# Side-chain changes in a minibinder against an Enterobacteriaceae acetyltransferase

The target was an acetyltransferase from Enterobacteriaceae, or possibly one domain of it.

Target sequence: MNYFIRPATPDDINKIIEYTTQEAQESEGSVIDLVAVGRGVTSAFSENPHSKYWVMEDSSGTVIANTSVVKEWSDFHGNDYWWIQSFYIAPEHRGMGLADELIKHLTKEAKSEKALELRLYVHGDNGRAIRAYERCGFTESPYTIMKVGL

Starting binder sequence: MSKKELKKMKKSFVGWGYQVLKQNANNPELDEILAEVLEIIEDVVKPYAKGEEPELLEEIREELEEILKKVKEERQ

This is the structural model for those sequences.
Amino acid sequence: MNYFIRPATPDDINKIIEYTTQEAQESEGSVIDLVAVGRGVTSAFSENPHSKYWVMEDSSGTVIANTSVVKEWSDFHGNDYWWIQSFYIAPEHRGMGLADELIKHLTKEAKSEKALELRLYVHGDNGRAIRAYERCGFTESPYTIMKVGL
Amino acid sequence: MSKKELKKMKKSFVGWGYQVLKQNANNPELDEILAEVLEIIEDVVKPYAKGEEPELLEEIREELEEILKKVKEERQ
């Protein structure tokens, strides 16, 4: 089966919102604010985007996966880290190595812009996702995320 | 941007707006929610539909306002 990865365009916004909503529902099962998700997704297509999206099409041209990146500047290294923020494959297309194909594509894109590395957050309890990312070449970071409510 | 691409963009935005209005059907601020949706749409349309954005935005507004009327009629 042949898959094609391309940058997202505004035509993809409704599908990306659908997948972002499904991703959040699968991880938390909570009510999803479609205005907030829409604001977040559409920002990628504004004049000053906060993120960039790619979609994966199957052989019929149907979008079946997406991923997004947010850049973080490193003062120490003078370049960006690329943070994978959205990463969703439609359930019927899972278990086929497509996560690796998306990561390989992002790696190529990141290298062309001389990014320092790809990064992501994965819930510590999500052993399946952790093992999948390890197969794609990711390793655990030594840093711990700390937060305070505002 | 081609006429075909503009039609797809319109369909995508109307689809999202429909889902927002359906999700918020009983919200007393539904008019304000639609206004926010339209503002978000405008921010995308400007860079992608230069020259065609006034007509495209008006078409999207008209379709979403019709959906809004139907949602309000079903509220009771």

All structures and binding effects described here were predicted by computation, and none was measured in the laboratory.

## M9A and S12M

The first mutant changed two residues in binder helix 1: M9, which rested against target P10, and S12, which hydrogen-bonded to the backbone of target N14. Predicted binding deteriorated relative to the starting design, which was retained. The mutant could not be placed reliably, perhaps because alanine offered less packing surface and methionine lacked the serine hydroxyl.

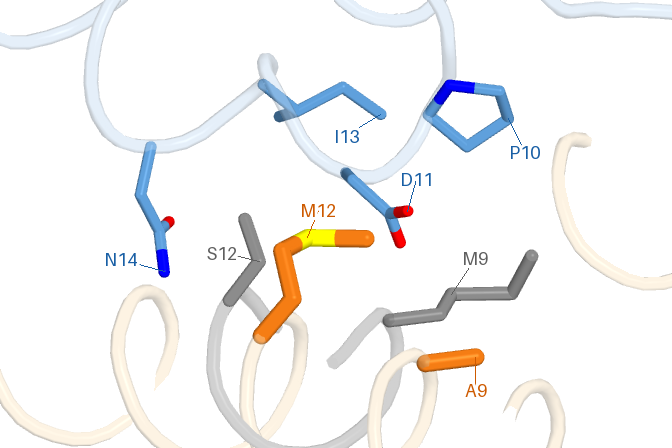
S12M and M9A near target P10, D11, I13 and N14, with old side chains gray, new ones orange and target residues blue. Dashes in these pictures mark polar contacts in a single prediction; the text goes by what most predictions agree on, which may be fewer bonds.

## W16Q and E36A

In helix 1, binder W16 lay against target I17 and G38 and hydrogen-bonded to the L34 backbone. In helix 2, binder E36 touched target V35 and formed a salt bridge with R39. The mutant was predicted to be far worse than the start and was dropped. No dependable complex emerged, and losing either the ring or the charge pair could have been responsible.

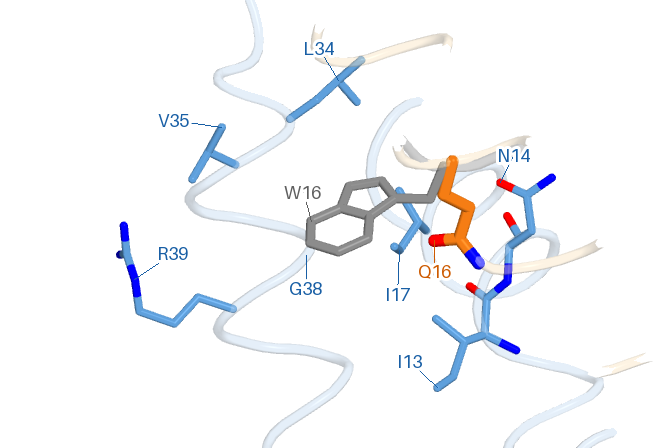
W16Q laid onto the earlier pose, near target I17, L34 and G38.

## Q19M and P47A

Binder Q19 in helix 1 only grazed target L34, while binder P47 in helix 2 leaned on target E47. With both changes, modelled binding appeared enhanced, and the mutant became the best design so far.

Binder M19 now packed against target I17, whereas A47 scarcely reached target F45 and E47. Binder S12 gained hydrogen bonds to the target backbone at P10 and I13, and the binder's W16 backbone gained one to target N14. The new hydrophobic contact or the removal of a helical proline may have improved the fit.

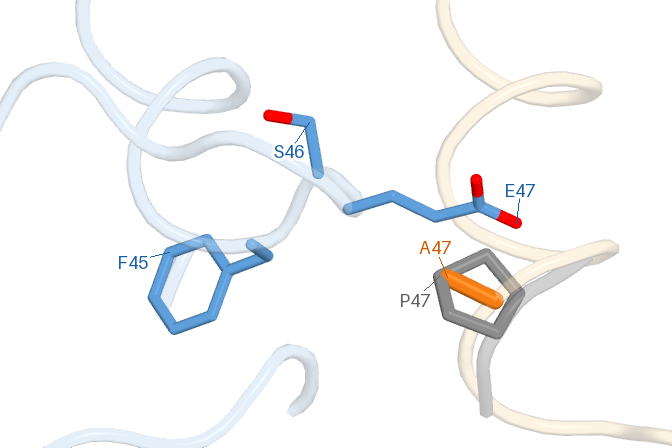
P47A beside target F45, S46 and E47.

## F13W and W16L

Binder F13 in helix 1 contacted target I13, and binder W16 engaged target N14, I17, L34 and G38. Predicted binding deteriorated sharply against the best design so far, and neither change was kept. The binding geometry was uncertain, but tryptophan may have crowded position 13, or leucine underfilled position 16.

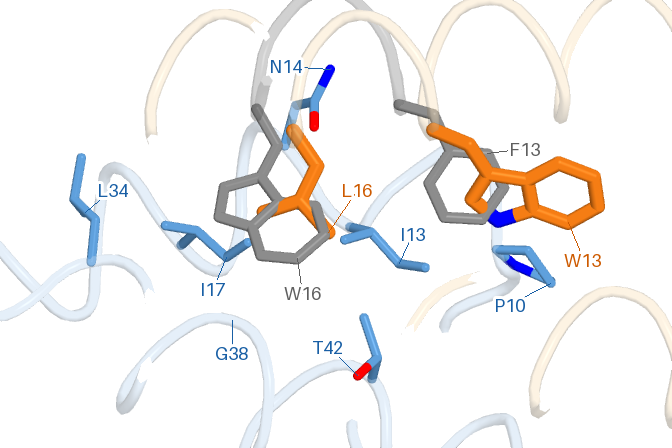
W16L and F13W among target I13, N14, I17, L34 and G38.

## F13W and W16P

The same binder residues, F13 against target I13 and W16 against target I17 and G38, became tryptophan and proline. The computed result was far worse than the best design so far, which stood. No reliable arrangement was found. Proline removed the ring and probably disturbed helix 1, although F13W, shared with the previous mutant, may have harmed both.

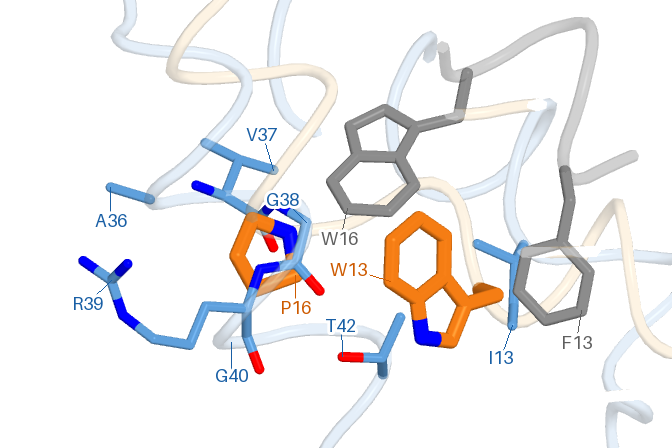
W16P and F13W laid onto the earlier pose, near target I13, G38 and T42.

## M19L, Q23M and V37W

Binder M19 touched target I17, and Q23, further along helix 1, hydrogen-bonded to the target backbone at I32 and L34. Binder V37 in helix 2 brushed target V35. With these changes, predicted binding appeared greatly diminished, and all were discarded. The mutant had no well-defined placement. Methionine's inability to replace the glutamine hydrogen bonds was one plausible cause, and the bulk of tryptophan another.

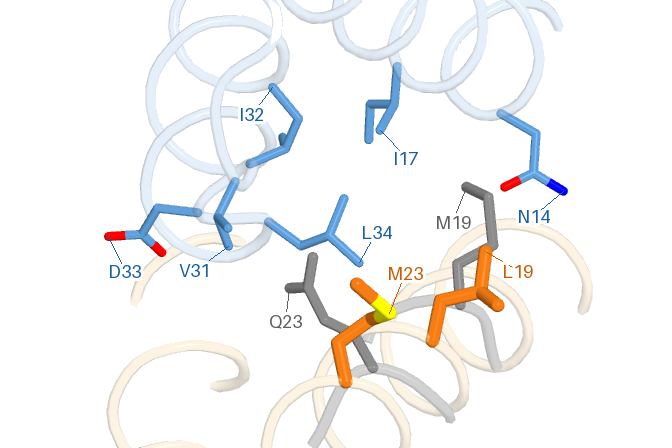
Q23M and M19L near target I17, I32 and L34.

## V20A and V37I

Binder V20 in helix 1 sat against target L34 and V35, while binder V37 lay at the margin of target V35. Modelled binding deteriorated markedly, leaving the best design so far in place. No trustworthy complex was obtained. Alanine may have been too small to cover this hydrophobic patch, though V37I could also have contributed.

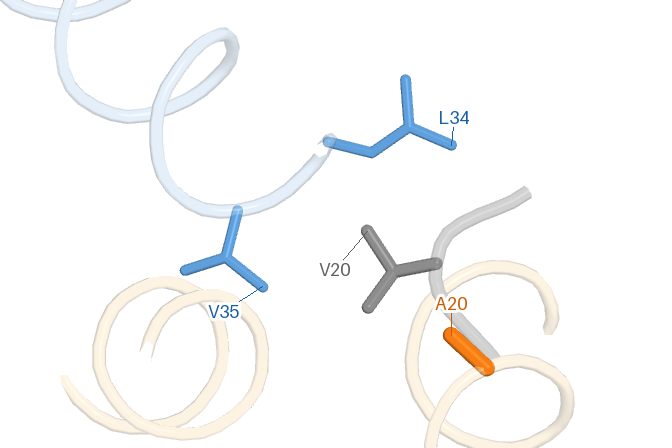
V20A laid onto the earlier pose, beside target L34 and V35.

## S12D and V44H

Binder S12 hydrogen-bonded to the target backbone at P10, D11, I13 and N14, and binder V44 in helix 2 contacted target P10 and T42. Compared with the best design so far, the mutant was predicted to be worse and was set aside.

Binder D12 touched target N14 without those hydrogen bonds, and binder H44 met target I13. Binder K8 and Y48 gained bonds to the target backbone, but M9 and F13 lost their contacts, and binder E5 approached the like-charged target D11. Aspartate, which cannot normally donate a side-chain hydrogen bond, probably suited this acidic site poorly.

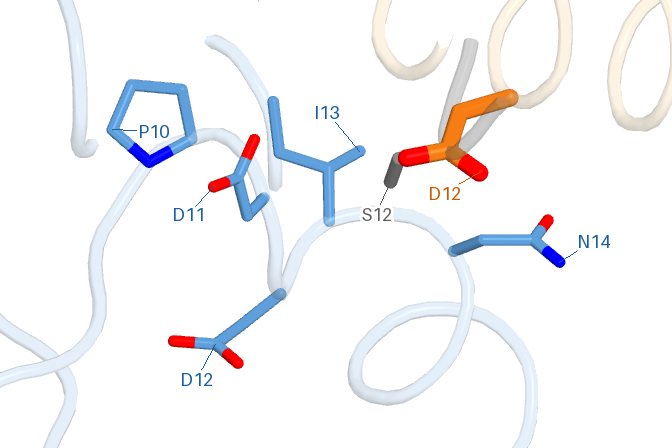
S12D beside target P10 through N14.

## M9N and V20F

Binder M9 lay on target P10, with its backbone bonded to target D11, while binder V20 covered target L34 and V35. In the presence of these changes, computed binding appeared much diminished, and neither was retained. The complex was too uncertain to interpret, but asparagine may have been too polar or phenylalanine too large.

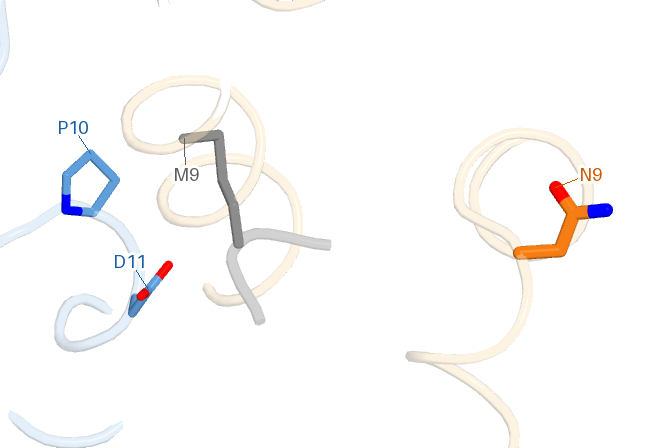
M9N laid onto the earlier pose, near target P10 and D11.

## M9R, V20A and I40M

Binder M9 and V20 met target P10 and the L34–V35 patch, respectively, and binder I40 in helix 2 rested on target R39 and T42. Predicted binding deteriorated steeply versus the best design so far, and the mutant was dropped. It lacked a reliable position on the target. As in earlier mutants at binder positions 9 and 20, lost hydrophobic packing was a possible cause.

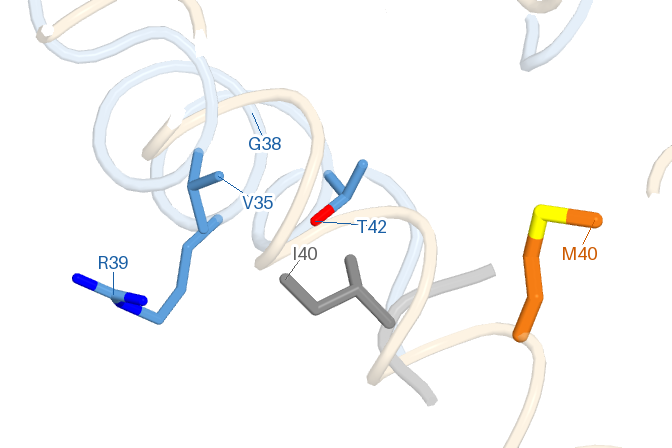
I40M laid onto the earlier pose, near target R39 and T42.

## K8R, M9A and I33L

In helix 1, binder K8 touched target D11 and binder M9 touched target P10. Binder I33 in helix 2 hardly reached target V35. The prediction was far worse than for the best design so far, which was kept. No convincing complex formed in the model. Suspicion again fell on shortening M9, although that change was never tested alone.

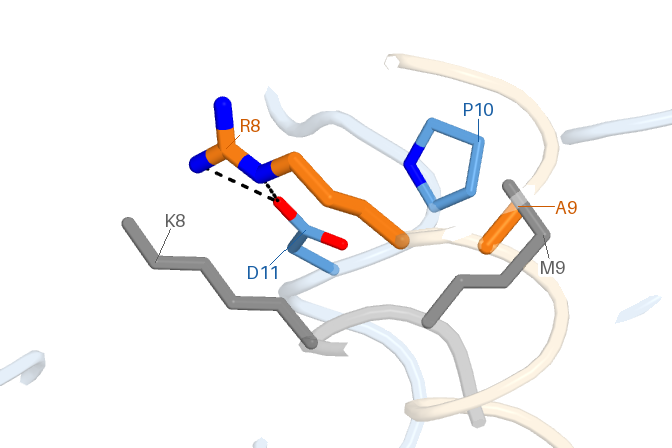
M9A and K8R beside target P10 and D11.

## N26Y and N27D

Binder N26 and N27 lay in a loop and made no persistent contact with the target. With both replaced, modelled binding appeared greatly diminished, so the asparagines stayed. The mutant could not be positioned with confidence. Contacts did not explain the result, though the loop may have helped to orient the helices.

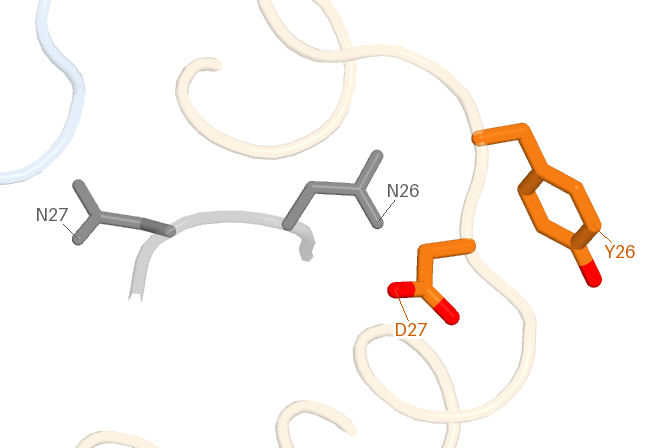
N26Y and N27D laid onto the earlier pose, with no target residue close enough to draw.

## E29K and E74K

Binder E29 in the loop and E74 in helix 3 also lacked persistent target contacts. Predicted binding improved over the best design so far, and both changes were carried forward. Neither lysine engaged the target steadily, so direct contacts offered no explanation. A more positive binder may have better complemented the target's net negative charge.

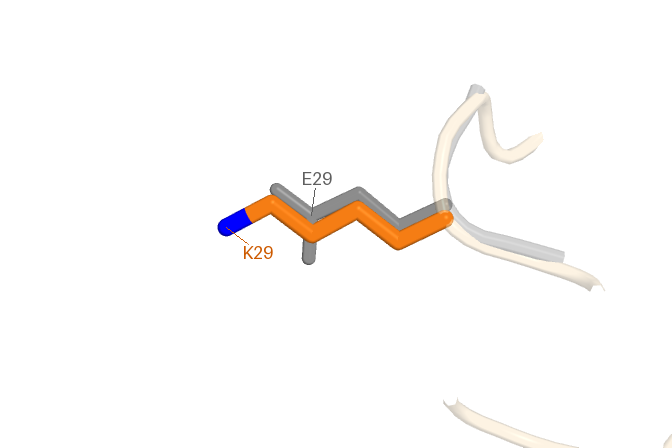
E29K, with no target residue close enough to draw.

## K8L and G15Y

In helix 1, binder K8 lay against target D11, and binder G15 just reached target N14. Relative to the best design so far, the mutant was computed to be worse and was not kept.

Binder L8 still touched target D11, and Y15 settled against target N14. Binder S12 gained a bond from its backbone to target N14, but lost its packing on D11 and its bonds to the P10 and I13 backbone. Tyrosine may have displaced the helix, and leucine offered no charge to complement the aspartate.

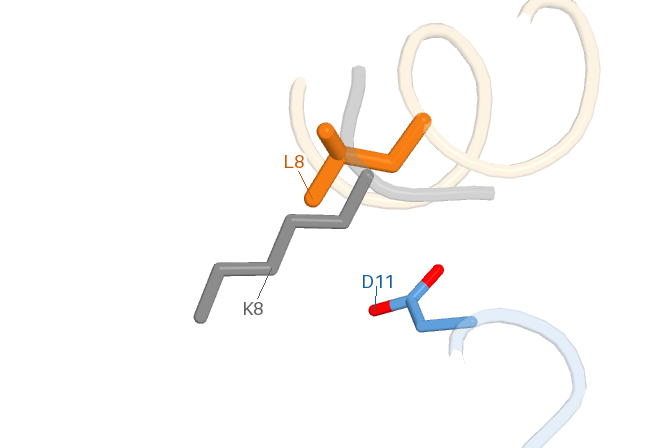
K8L beside target D11.

## M9I and E36F

Binder M9 engaged target P10 and D11, while binder E36 touched target V35 and paired with R39. With these changes, predicted binding appeared diminished, and the best design so far stood.

Both new residues packed against the same partners, but the salt bridge was gone. So were the hydrogen bonds linking binder positions 9 and 12 to target D11, and binder W16 to target N14. Hydrophobic contact apparently did not compensate for these polar interactions.

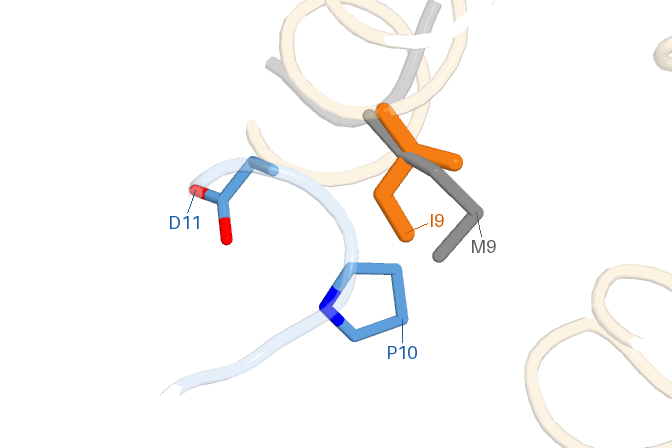
M9I beside target P10 and D11.

## K8R, F13L and Y48H

Binder K8 contacted target D11, binder F13 met target I13, and binder Y48 in helix 2 rested on target P10 and F45. Modelled binding improved, making this mutant the best design so far.

Binder R8 formed a salt bridge with target D11. Binder H48 preserved the tyrosine's packing and added a hydrogen bond to the target F45 backbone, while L13 only skimmed target I13. Binder V44 and A47 gained packing on target I13 and E47, respectively. The new polar interactions probably helped, although no change was isolated.

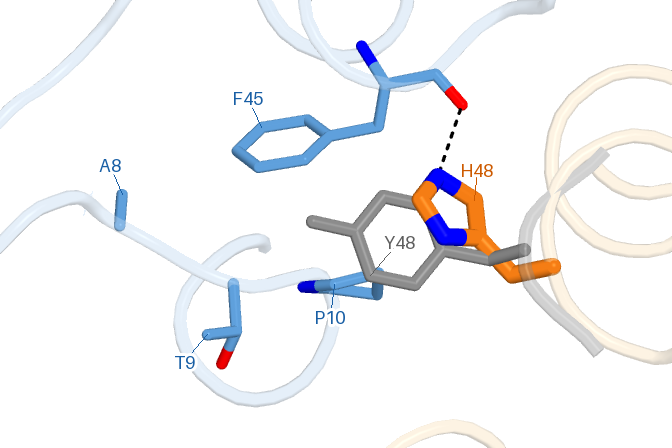
Y48H near target P10 and F45.

## W16Y and M19N

Binder W16 lay on target I17 and G38 and bonded to the L34 backbone, while binder M19 also touched target I17. Against the best design so far, the mutant was predicted to be better, and both changes were kept.

Binder Y16 reproduced the tryptophan's contacts, and its backbone bonded to target N14. Binder N19 exchanged packing for a hydrogen bond to the same asparagine, while binder V20 lost contact with target V35. Unlike glutamine, leucine or proline, tyrosine combined an aromatic ring with a hydrogen-bond donor, which may explain why it was accommodated.

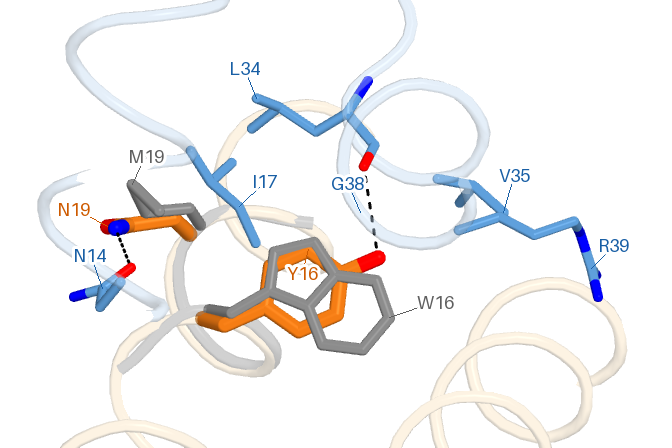
W16Y and M19N among target N14, I17, L34 and G38.

## K8R, F13L, W16Y, Q19N, E29K, P47A, Y48H and E74K together

The last mutant was the best overall, with a confidently modelled interface and far better predicted binding than the start.

Final binder sequence: MSKKELKRMKKSLVGYGYNVLKQNANNPKLDEILAEVLEIIEDVVKAHAKGEEPELLEEIREELEEILKKVKEKRQ

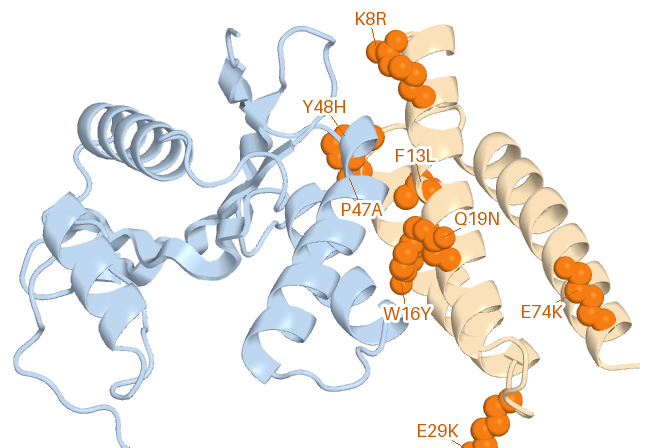
The final complex, with the target pale blue, the binder pale orange and side chains that differ from the start as orange spheres.

Along binder helix 1, the predictions favored a positive residue at 8 for target D11, methionine at 9 for target P10, and a small hydrogen-bond donor at 12 for the nearby target backbone. Leucine sufficed at 13, packing on target I13 in the final model. Position 16 suited an aromatic donor spanning target I17, G38 and the L34 backbone. Asparagine at 19 served target N14, valine at 20 covered target L34, and glutamine at 23 bonded to the target backbone at I32 and L34.

On helix 2, they favored glutamate at 36 beside target V35, although its salt bridge was absent from the final model. Branched hydrophobic residues at 40 and 44 covered target R39, T42, I13 and F45. Alanine at 47 fitted against target S46 and E47, histidine at 48 engaged target P10 and F45, and binder K50 in the following loop paired with target E47. Away from the interface, replacing glutamates 29 and 74 with lysine was also favored.

The predictions disfavored mutants that removed the ring at binder position 16, replaced M9, S12, V20, Q23 or E36, added bulk at 13 or 15, or altered the loop asparagines. Because every mutant combined changes, these preferences remained inferences about individual positions.